# Fitting a nanobody to a molecular chaperone

An arginine on one helix of the target, a molecular chaperone, sat where the starting nanobody's CDR1 and CDR3 loops came together. More arginines flanked it, and a patch of nonpolar side chains lay nearby.

Target sequence: MTRKTIVSTVEVLGQSDTYTLRELCERGGVNAEFIIELVSYGVIAPVEERPAHQWQFDTLALARLSRAMRLQRDLQLNLPGLAMSLDLLDEVNELRREVARLNQQLSRLIAD

Starting nanobody: EVQLVESGGGLVQAGGSLRLSCVASGITVGLDILAWYRQPPGNERDWVATILLGFTSYADSVKGRFTVSRDNAKNTLYLQMNSLEPEDTATYYCWDDYAEIWGQGTLVTVSS

A model of the two together, with the target as the first chain:
């Protein structure tokens, strides 16, 4: 889950904007078939399960798309590789967050 | 070596304009989530603007006055700041979400 970085940016935004498949294609420079495949592999997800022409994507989905495109370009990963890599990165970020939480708890226990 | 370097800060009178630059080296940032933050004196770092796959988003306090953009050929992020107010006084930092790095910051001082 890339939520660590995205959540920080999105939470500060206070924004509820969503974007259609068409808007992603026009602004993101990708074709619709690629986005549909990313959804099918769980790389990104629309806000609600609906037919593709009715999809709405929030800023969290946009951030995962950005990261997926960068990984594909830089490492030339296929779709299963992208999905696995993003899931592993999410897990790493989750573990890092938990370590930070535990360290904060420890600091409070040893503080005056 | 990977780094972000901000420039363009300085002293400006209220109502004035400045354009900040953030030049990236050691990485190509064209697909990255890029953001501007600012830290007013004695305060925490606040989110200002984000650029994400051709989409932009802004904090309410700067909407209509600030514009974020990028020039991929120069590997550079920009912040155009218009109608500056004394409350915009802060050190401005750029952030690359993928690399998880900050620039060193550039000071903007807005006098009344």
């Amino acid at each position: 889950m890339t939520r660590k970085t995205i959540v920080s940016t999105v939470e500060v935004l206070g924004q509820s904007d969503t974007y259609t498949l068409r808007e992603l294609c026009e602004r993101g420079g990708v074709n619709a078939e690629f986005i549909i495949e990313l959804v099918s592999y769980g790389v990104i997800a629309p806000v609600e399960e609906r037919p593709a022409h009715q999809w709405q994507f929030d800023t969290l989905a946009l951030a995962r798309l950005s990261r997926a495109m960068r990984l594909q370009r830089d490492l030339q990963l296929n779709l299963p590789g992208l999905a696995m890599s993003l899931d592993l990165l999410d897990e790493v970020n989750e573990l890092r967050r938990e370590v930070a939480r535990l360290n904060q708890q420890l600091s409070r226990l040893i503080a005056d | 070596e990977v780094q972000l370097v901000e420039s363009g800060g300085g002293l400006v009178q209220a109502g004035g304009s400045l354009r900040l630059s953030c030049v990236a080296s050691g990485i190509t940032v064209g697909l990255d989530i890029l953001a501007w933050y600012r830290q007013p004196p004695g305060n925490e770092r606040d989110w200002v603007a984000t650029i994400l796959l051709g989409f932009t988003s802004y904090a309410d306090s700067v909407k209509g006055r600030f514009t974020v953009s990028r020039d991929n050929a120069k590997n550079t992020l920009y912040l155009q700041m218009n109608s500056l107010e004394p409350e915009d006084t802060a050190t401005y930092y750029c952030w690359d979400d993928y690399a998880e790095i900050w620039g060193q910051g550039t000071l903007v001082t807005v006098s009344s």

That arginine was R70, with residues numbered sequentially along each chain rather than by an antibody scheme. Every structure and binding effect described here came from a predictive model, and none was measured. Each variant was made by mutating the reference, the best nanobody up to that point.

## L to M at position 31, L to A at 53, F to L at 55

The binder's L31 lay against target M69, R70 and R73, with a backbone hydrogen bond to S66. L53 touched M69, and F55 rested on Y19, L24 and R27. Replacing all three reduced predicted binding. The variant could not be placed reliably, but the smaller side chains at 53 and 55 may have sacrificed nonpolar packing.

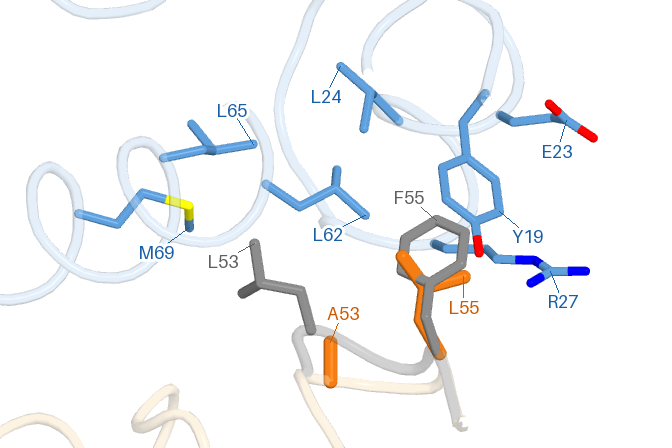
F to L at position 55 and L to A at 53, overlaid on the earlier pose, with old side chains gray, new ones orange and target residues including Y19, R27 and M69 blue. Dashes in these pictures mark polar contacts in a single prediction; some don't hold up in repeat predictions, and the text doesn't count them.

## L to V at position 53

This mutation shortened the binder leucine that touched target M69. The variant ranked worse. Its pose was uncertain, though valine, like alanine, may have been too short to reach the methionine.

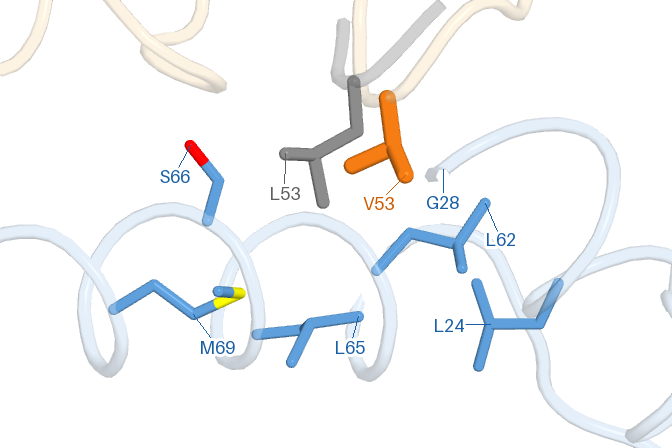
L to V at position 53, near target L62, L65 and M69.

## V to M at position 29, D to A at 97

The binder's V29 only grazed target R70, whereas D97 formed a salt bridge with R67. Predicted affinity decreased, and no dependable structure emerged. Alanine cannot keep that charge pair, but its effect was not separated from the methionine's.

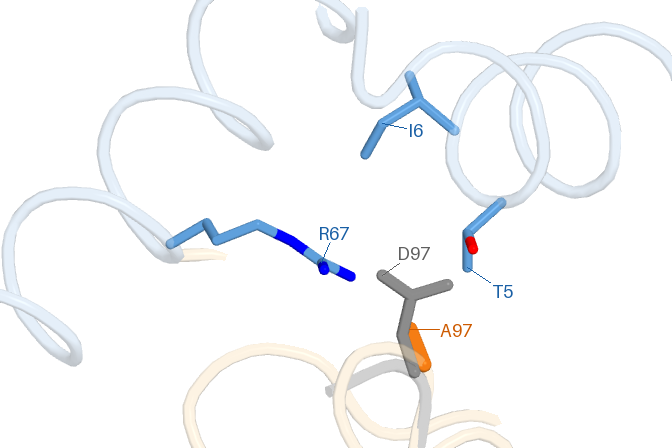
D to A at position 97, overlaid on the earlier pose beside target T5, I6 and R67.

## F to K at position 55

Lysine replaced the binder ring that rested on target Y19, L24 and R27. The mutation was predicted to be deleterious. The geometry was unresolved, but a positive charge would plausibly suit a patch of leucine, tyrosine and arginine less well than an aromatic ring.

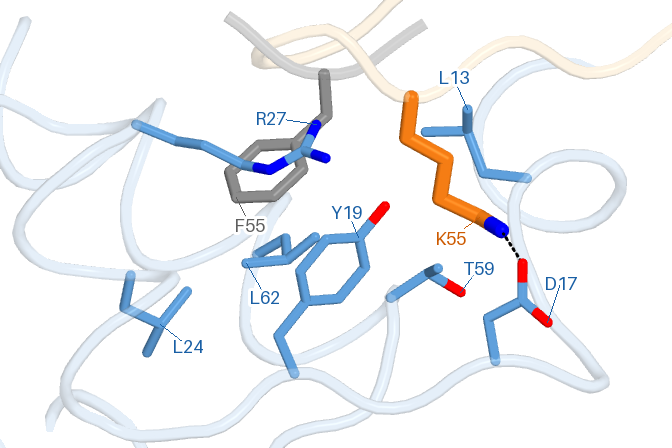
F to K at position 55, among target Y19, L24 and R27.

## G to D at position 54

The binder's G54 made only glancing contact with target R27. With aspartate there, the design ranked worse and had no clear pose. An opposite charge nearby was not enough, perhaps because a carboxylate is costly to pull out of water.

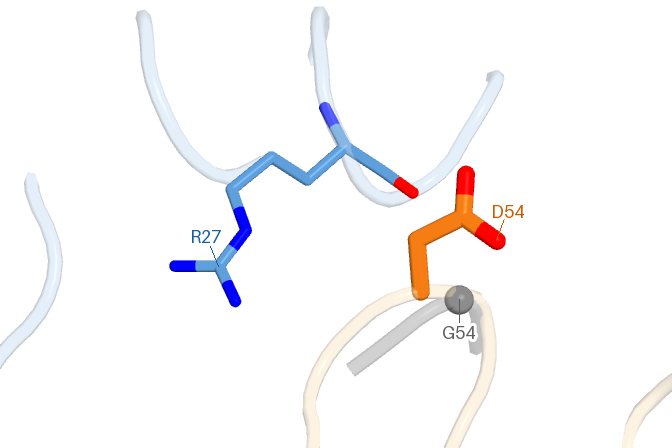
G to D at position 54, beside target R27.

## I to W at position 27, Y to D at 98

Both binder residues met target R70, I27 lightly and Y98 more fully. Predicted binding was reduced. The new contacts were uncertain, but one possibility is that aspartate's charge could not replace the packing of a ring against the arginine.

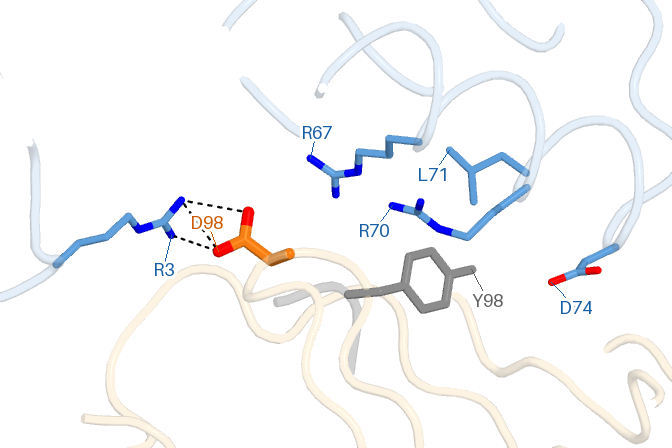
Y to D at position 98, near target R67, R70 and D74.

## T to S at position 28

The binder's T28 shared a backbone hydrogen bond with target R70. Serine was predicted to be neutral, so threonine stayed. No reliable pose confirmed the bond, although a backbone interaction need not depend on threonine's methyl group.

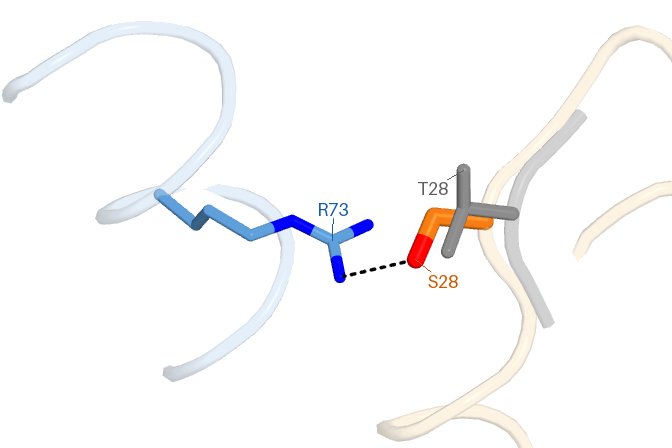
T to S at position 28, beside target R73.

## I to Y at position 27

Tyrosine replaced the binder isoleucine that brushed target R70. Predicted binding was essentially unchanged, and the mutation was not kept. The placement was uncertain, but the result suggested a peripheral position.

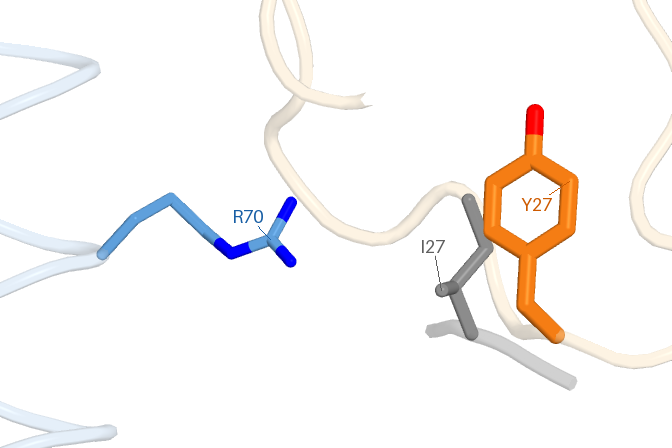
I to Y at position 27, beside target R70.

## V to S at position 29, D to K at 32, L to I at 52, F to K at 55

The binder's V29 skimmed target R70, and D32 formed a salt bridge with it. L52 touched L62, while F55 lay on Y19, L24 and R27. Predicted affinity decreased, leaving the starting design as the reference. No trustworthy pose emerged, but both lysines may have been repelled by arginines, and K55 had already ranked worse alone.

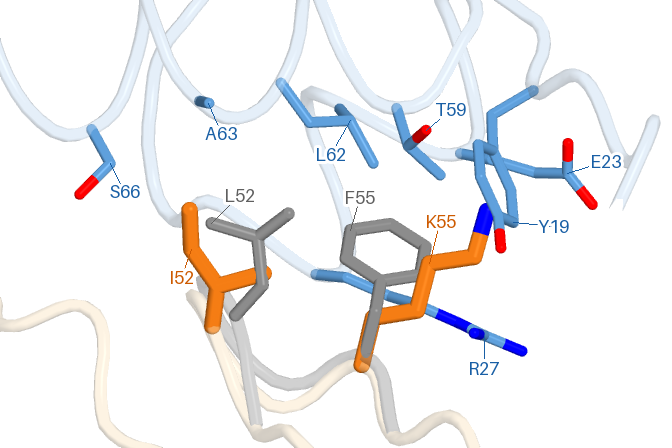
F to K at position 55 and L to I at 52, overlaid on the earlier pose near target Y19, R27 and L62.

## T to D at position 28, E to D at 100

The binder's T28 had its backbone bond to target R70, and E100 only just reached K4. The pair was predicted to be beneficial, and this variant became the reference.

D28 kept that bond and added a backbone hydrogen bond and a salt bridge to R73. D100 formed a salt bridge with K4, and the binder's W95 settled against target V7. Better pairing with the target's positive charges probably helped, though neither mutation was tested alone.

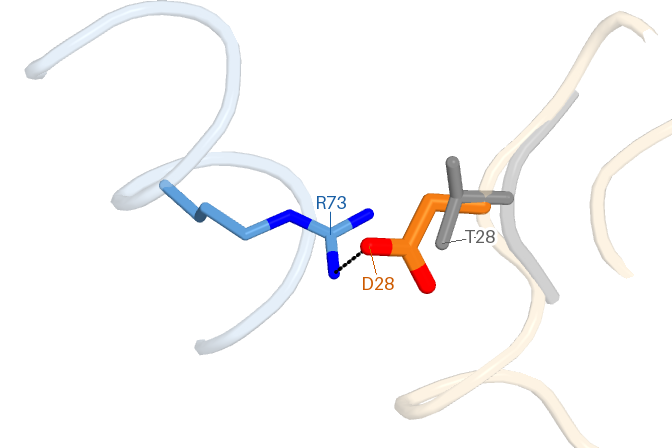
T to D at position 28, beside target R73.

## D to I at position 32, I to E at 33, Y to R at 98

In the new reference, D32 paired with target R70, Y98 leaned on the same arginine, and I33 touched A63. This variant ranked far worse and could not be positioned with confidence. Removing an acid and adding an arginine near R70 probably worked against the site's charge, while glutamate may have suited the nonpolar A63 poorly.

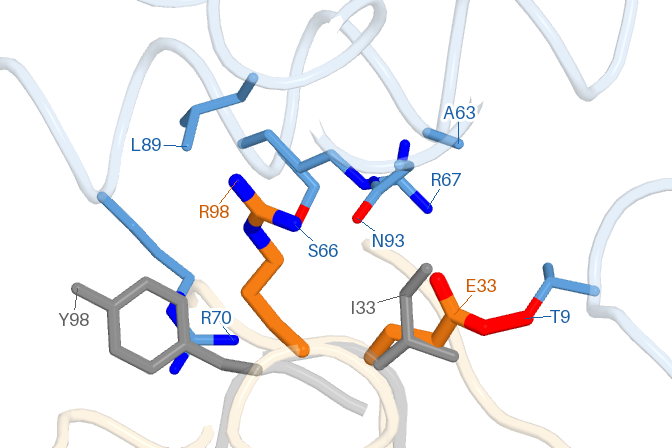
I to E at position 33 and Y to R at 98, near target A63, R67 and R70.

## D to W at position 28, D to Q at 32, T to W at 50

The binder's D28 and D32 formed salt bridges with target R73 and R70, respectively, and T50 touched V12. Together, the mutations were predicted to be deleterious.

The pose shifted. W50 packed against V12 and L13 and hydrogen-bonded to the V12 backbone, but W28 found no stable partner and Q32 only grazed S66 and R70. The bridge from binder D97 to R67 also disappeared. The lost charge pairs probably outweighed the added packing.

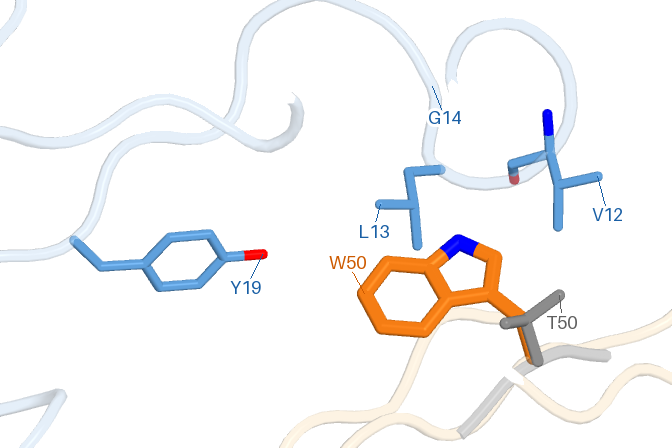
T to W at position 50, near target V12 and L13.

## G to F at position 54

In this reference, the backbone of G54 hydrogen-bonded to that of target R27. Predicted affinity increased with phenylalanine, which was carried forward.

The ring nestled among target Y19, L24, R27, G28 and L62. The pose shifted, bringing binder L52 onto A63 and taking F55 off Y19. F54 seems to have filled a largely nonpolar hollow, which would also fit aspartate's earlier result here.

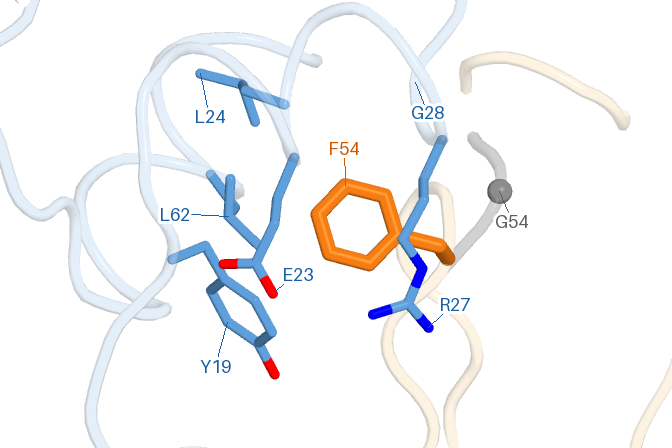
G to F at position 54, among target Y19, L24, R27, G28 and L62.

## F to L at position 54, D to Y at 97, Y to F at 98

The binder's F54 occupied that hollow, and D97 paired with target R67. Y98 now lay against R70, L71 and D74, with a hydrogen bond to D74. Predicted binding was sharply reduced, with no reliable pose. The mutations removed a ring, a charge and a hydroxyl group, any of which could have mattered.

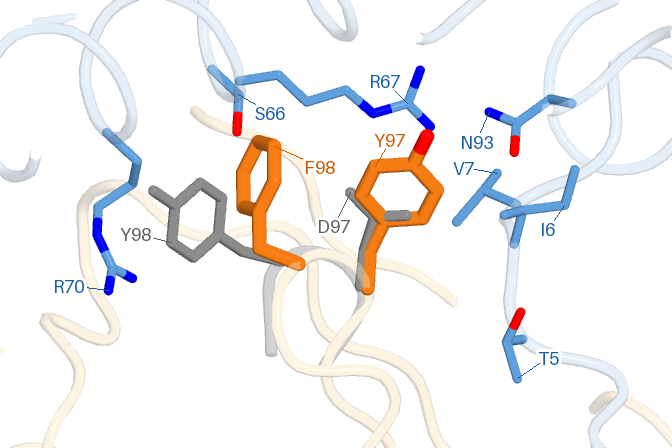
Y to F at position 98 and D to Y at 97, overlaid on the earlier pose near target R67 and R70.

## D to S at position 28, Y to R at 98

The binder's D28 touched target R70 and paired with R73, while Y98 met R70, L71 and D74. The combination was predicted to be strongly deleterious. Its structure was uncertain, but like the earlier R98 variant, it lost an acid and a ring while adding positive charge near target arginines.

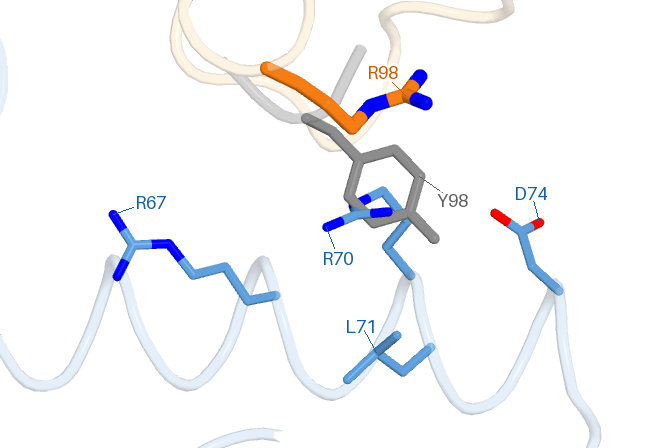
Y to R at position 98, near target R67, R70, L71 and D74.

## L to V at position 31, L to I at 52, Y to F at 58

The binder's L31 touched target M69 and R70 and had a backbone bond to S66. L52 lay on L62 and A63, and Y58 had no consistent target contact. The variant ranked better and became the reference.

V31 kept those contacts and added packing against S66, I52 kept the same partners, and F58 stayed unengaged. Nearby, binder L53 gained contact with L65 and M69. A subtle repacking along the helix may explain the gain.

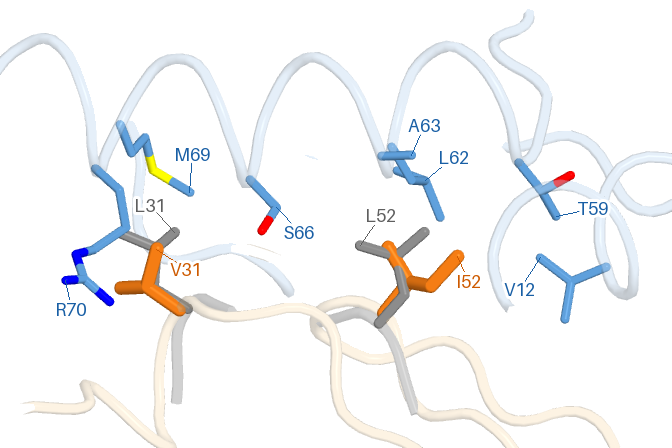
L to I at position 52 and L to V at 31, near target L62, A63, S66 and M69.

## I to L at position 52

This mutation restored leucine where the binder's I52 touched target L62 and A63. Predicted affinity decreased, so isoleucine stayed. Leucine touched the same residues, so the contacts did not explain why this background preferred isoleucine.

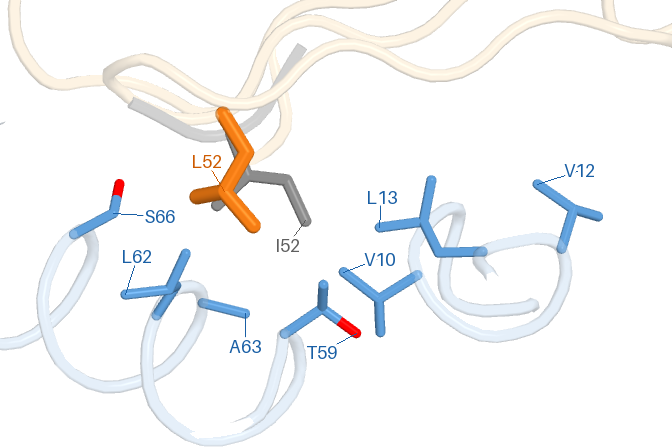
I to L at position 52, beside target L62 and A63.

## V to L at position 31, I to L at 33, I to L at 52, D to N at 97

The binder's V31 met target S66, M69 and R70. I33 touched A63, I52 lay on L62 and A63, and D97 paired with R67. Predicted binding improved, and all four mutations were kept.

L31 and L52 retained their positions' partners, L33 moved onto target L13, and N97 traded the salt bridge for a backbone hydrogen bond to R67. Binder Y37 and T50 gained contacts with V12, as did W95 with V7, while L53 left L65 and M69. Closer engagement of V7, V12 and L13 may have offset the losses. Leucine at 52, unfavorable alone just before, could thus belong to a favorable combination.

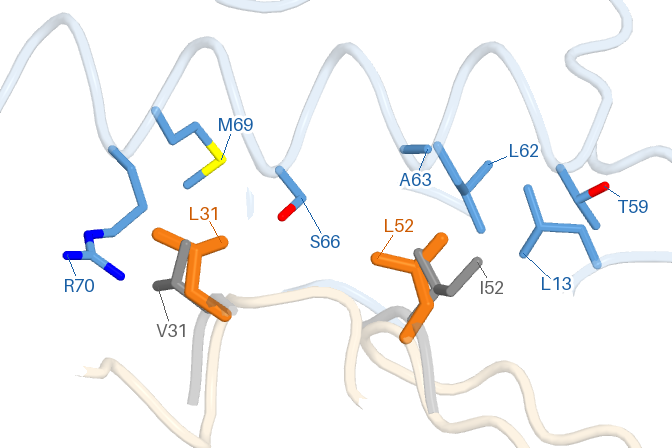
I to L at position 52 and V to L at 31, near target L62, A63, S66 and R70.

## What this target wants from a binder

That last variant was the best overall. It ranked far better than the start, with a moderately confident predicted interface, and differed from it by D28, L33, F54, F58, N97 and D100.

Final nanobody: EVQLVESGGGLVQAGGSLRLSCVASGIDVGLDLLAWYRQPPGNERDWVATILLFFTSFADSVKGRFTVSRDNAKNTLYLQMNSLEPEDTATYYCWDNYADIWGQGTLVTVSS

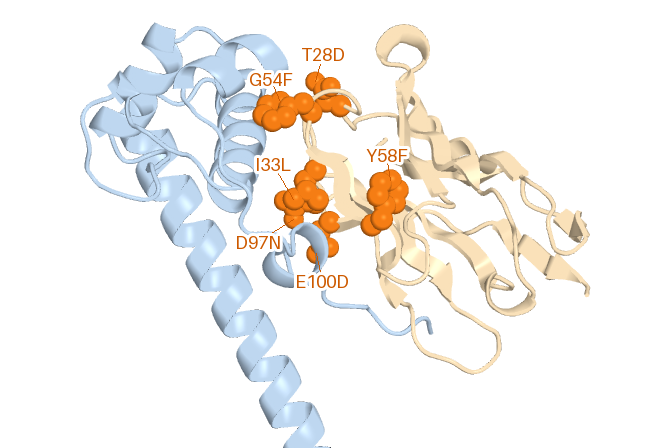
The whole final complex, with the target pale blue, the binder pale orange and side chains that differ from the start as orange spheres.

The predictions favored acids at binder positions 28, 32 and 100, facing target R73, R70 and K4, respectively. Tyrosine at 98 suited the same region, lying against R67, R70 and L71 and hydrogen-bonding to D74. Position 97 could be uncharged, at least as asparagine in the final combination.

Elsewhere they favored nonpolar packing, most clearly phenylalanine at 54 in the hollow by target Y19, L24 and L62. Aliphatic residues at 31, 33 and 52 covered M69, L13 and L62, and F55 ended up on L13 and T59. The binder's Y37, W47, W95 and W102 lined the stretch from target T5 to V12, where T50 added a hydrogen bond.

Designs ranked worse when they put lysine or arginine near the target's arginines, shortened L53, or gave up D32, F55 or Y98, although much of that evidence came from combined mutations. Overall, the predictions favored acids facing the basic residues, with rings and aliphatic side chains covering the nonpolar surface beside them.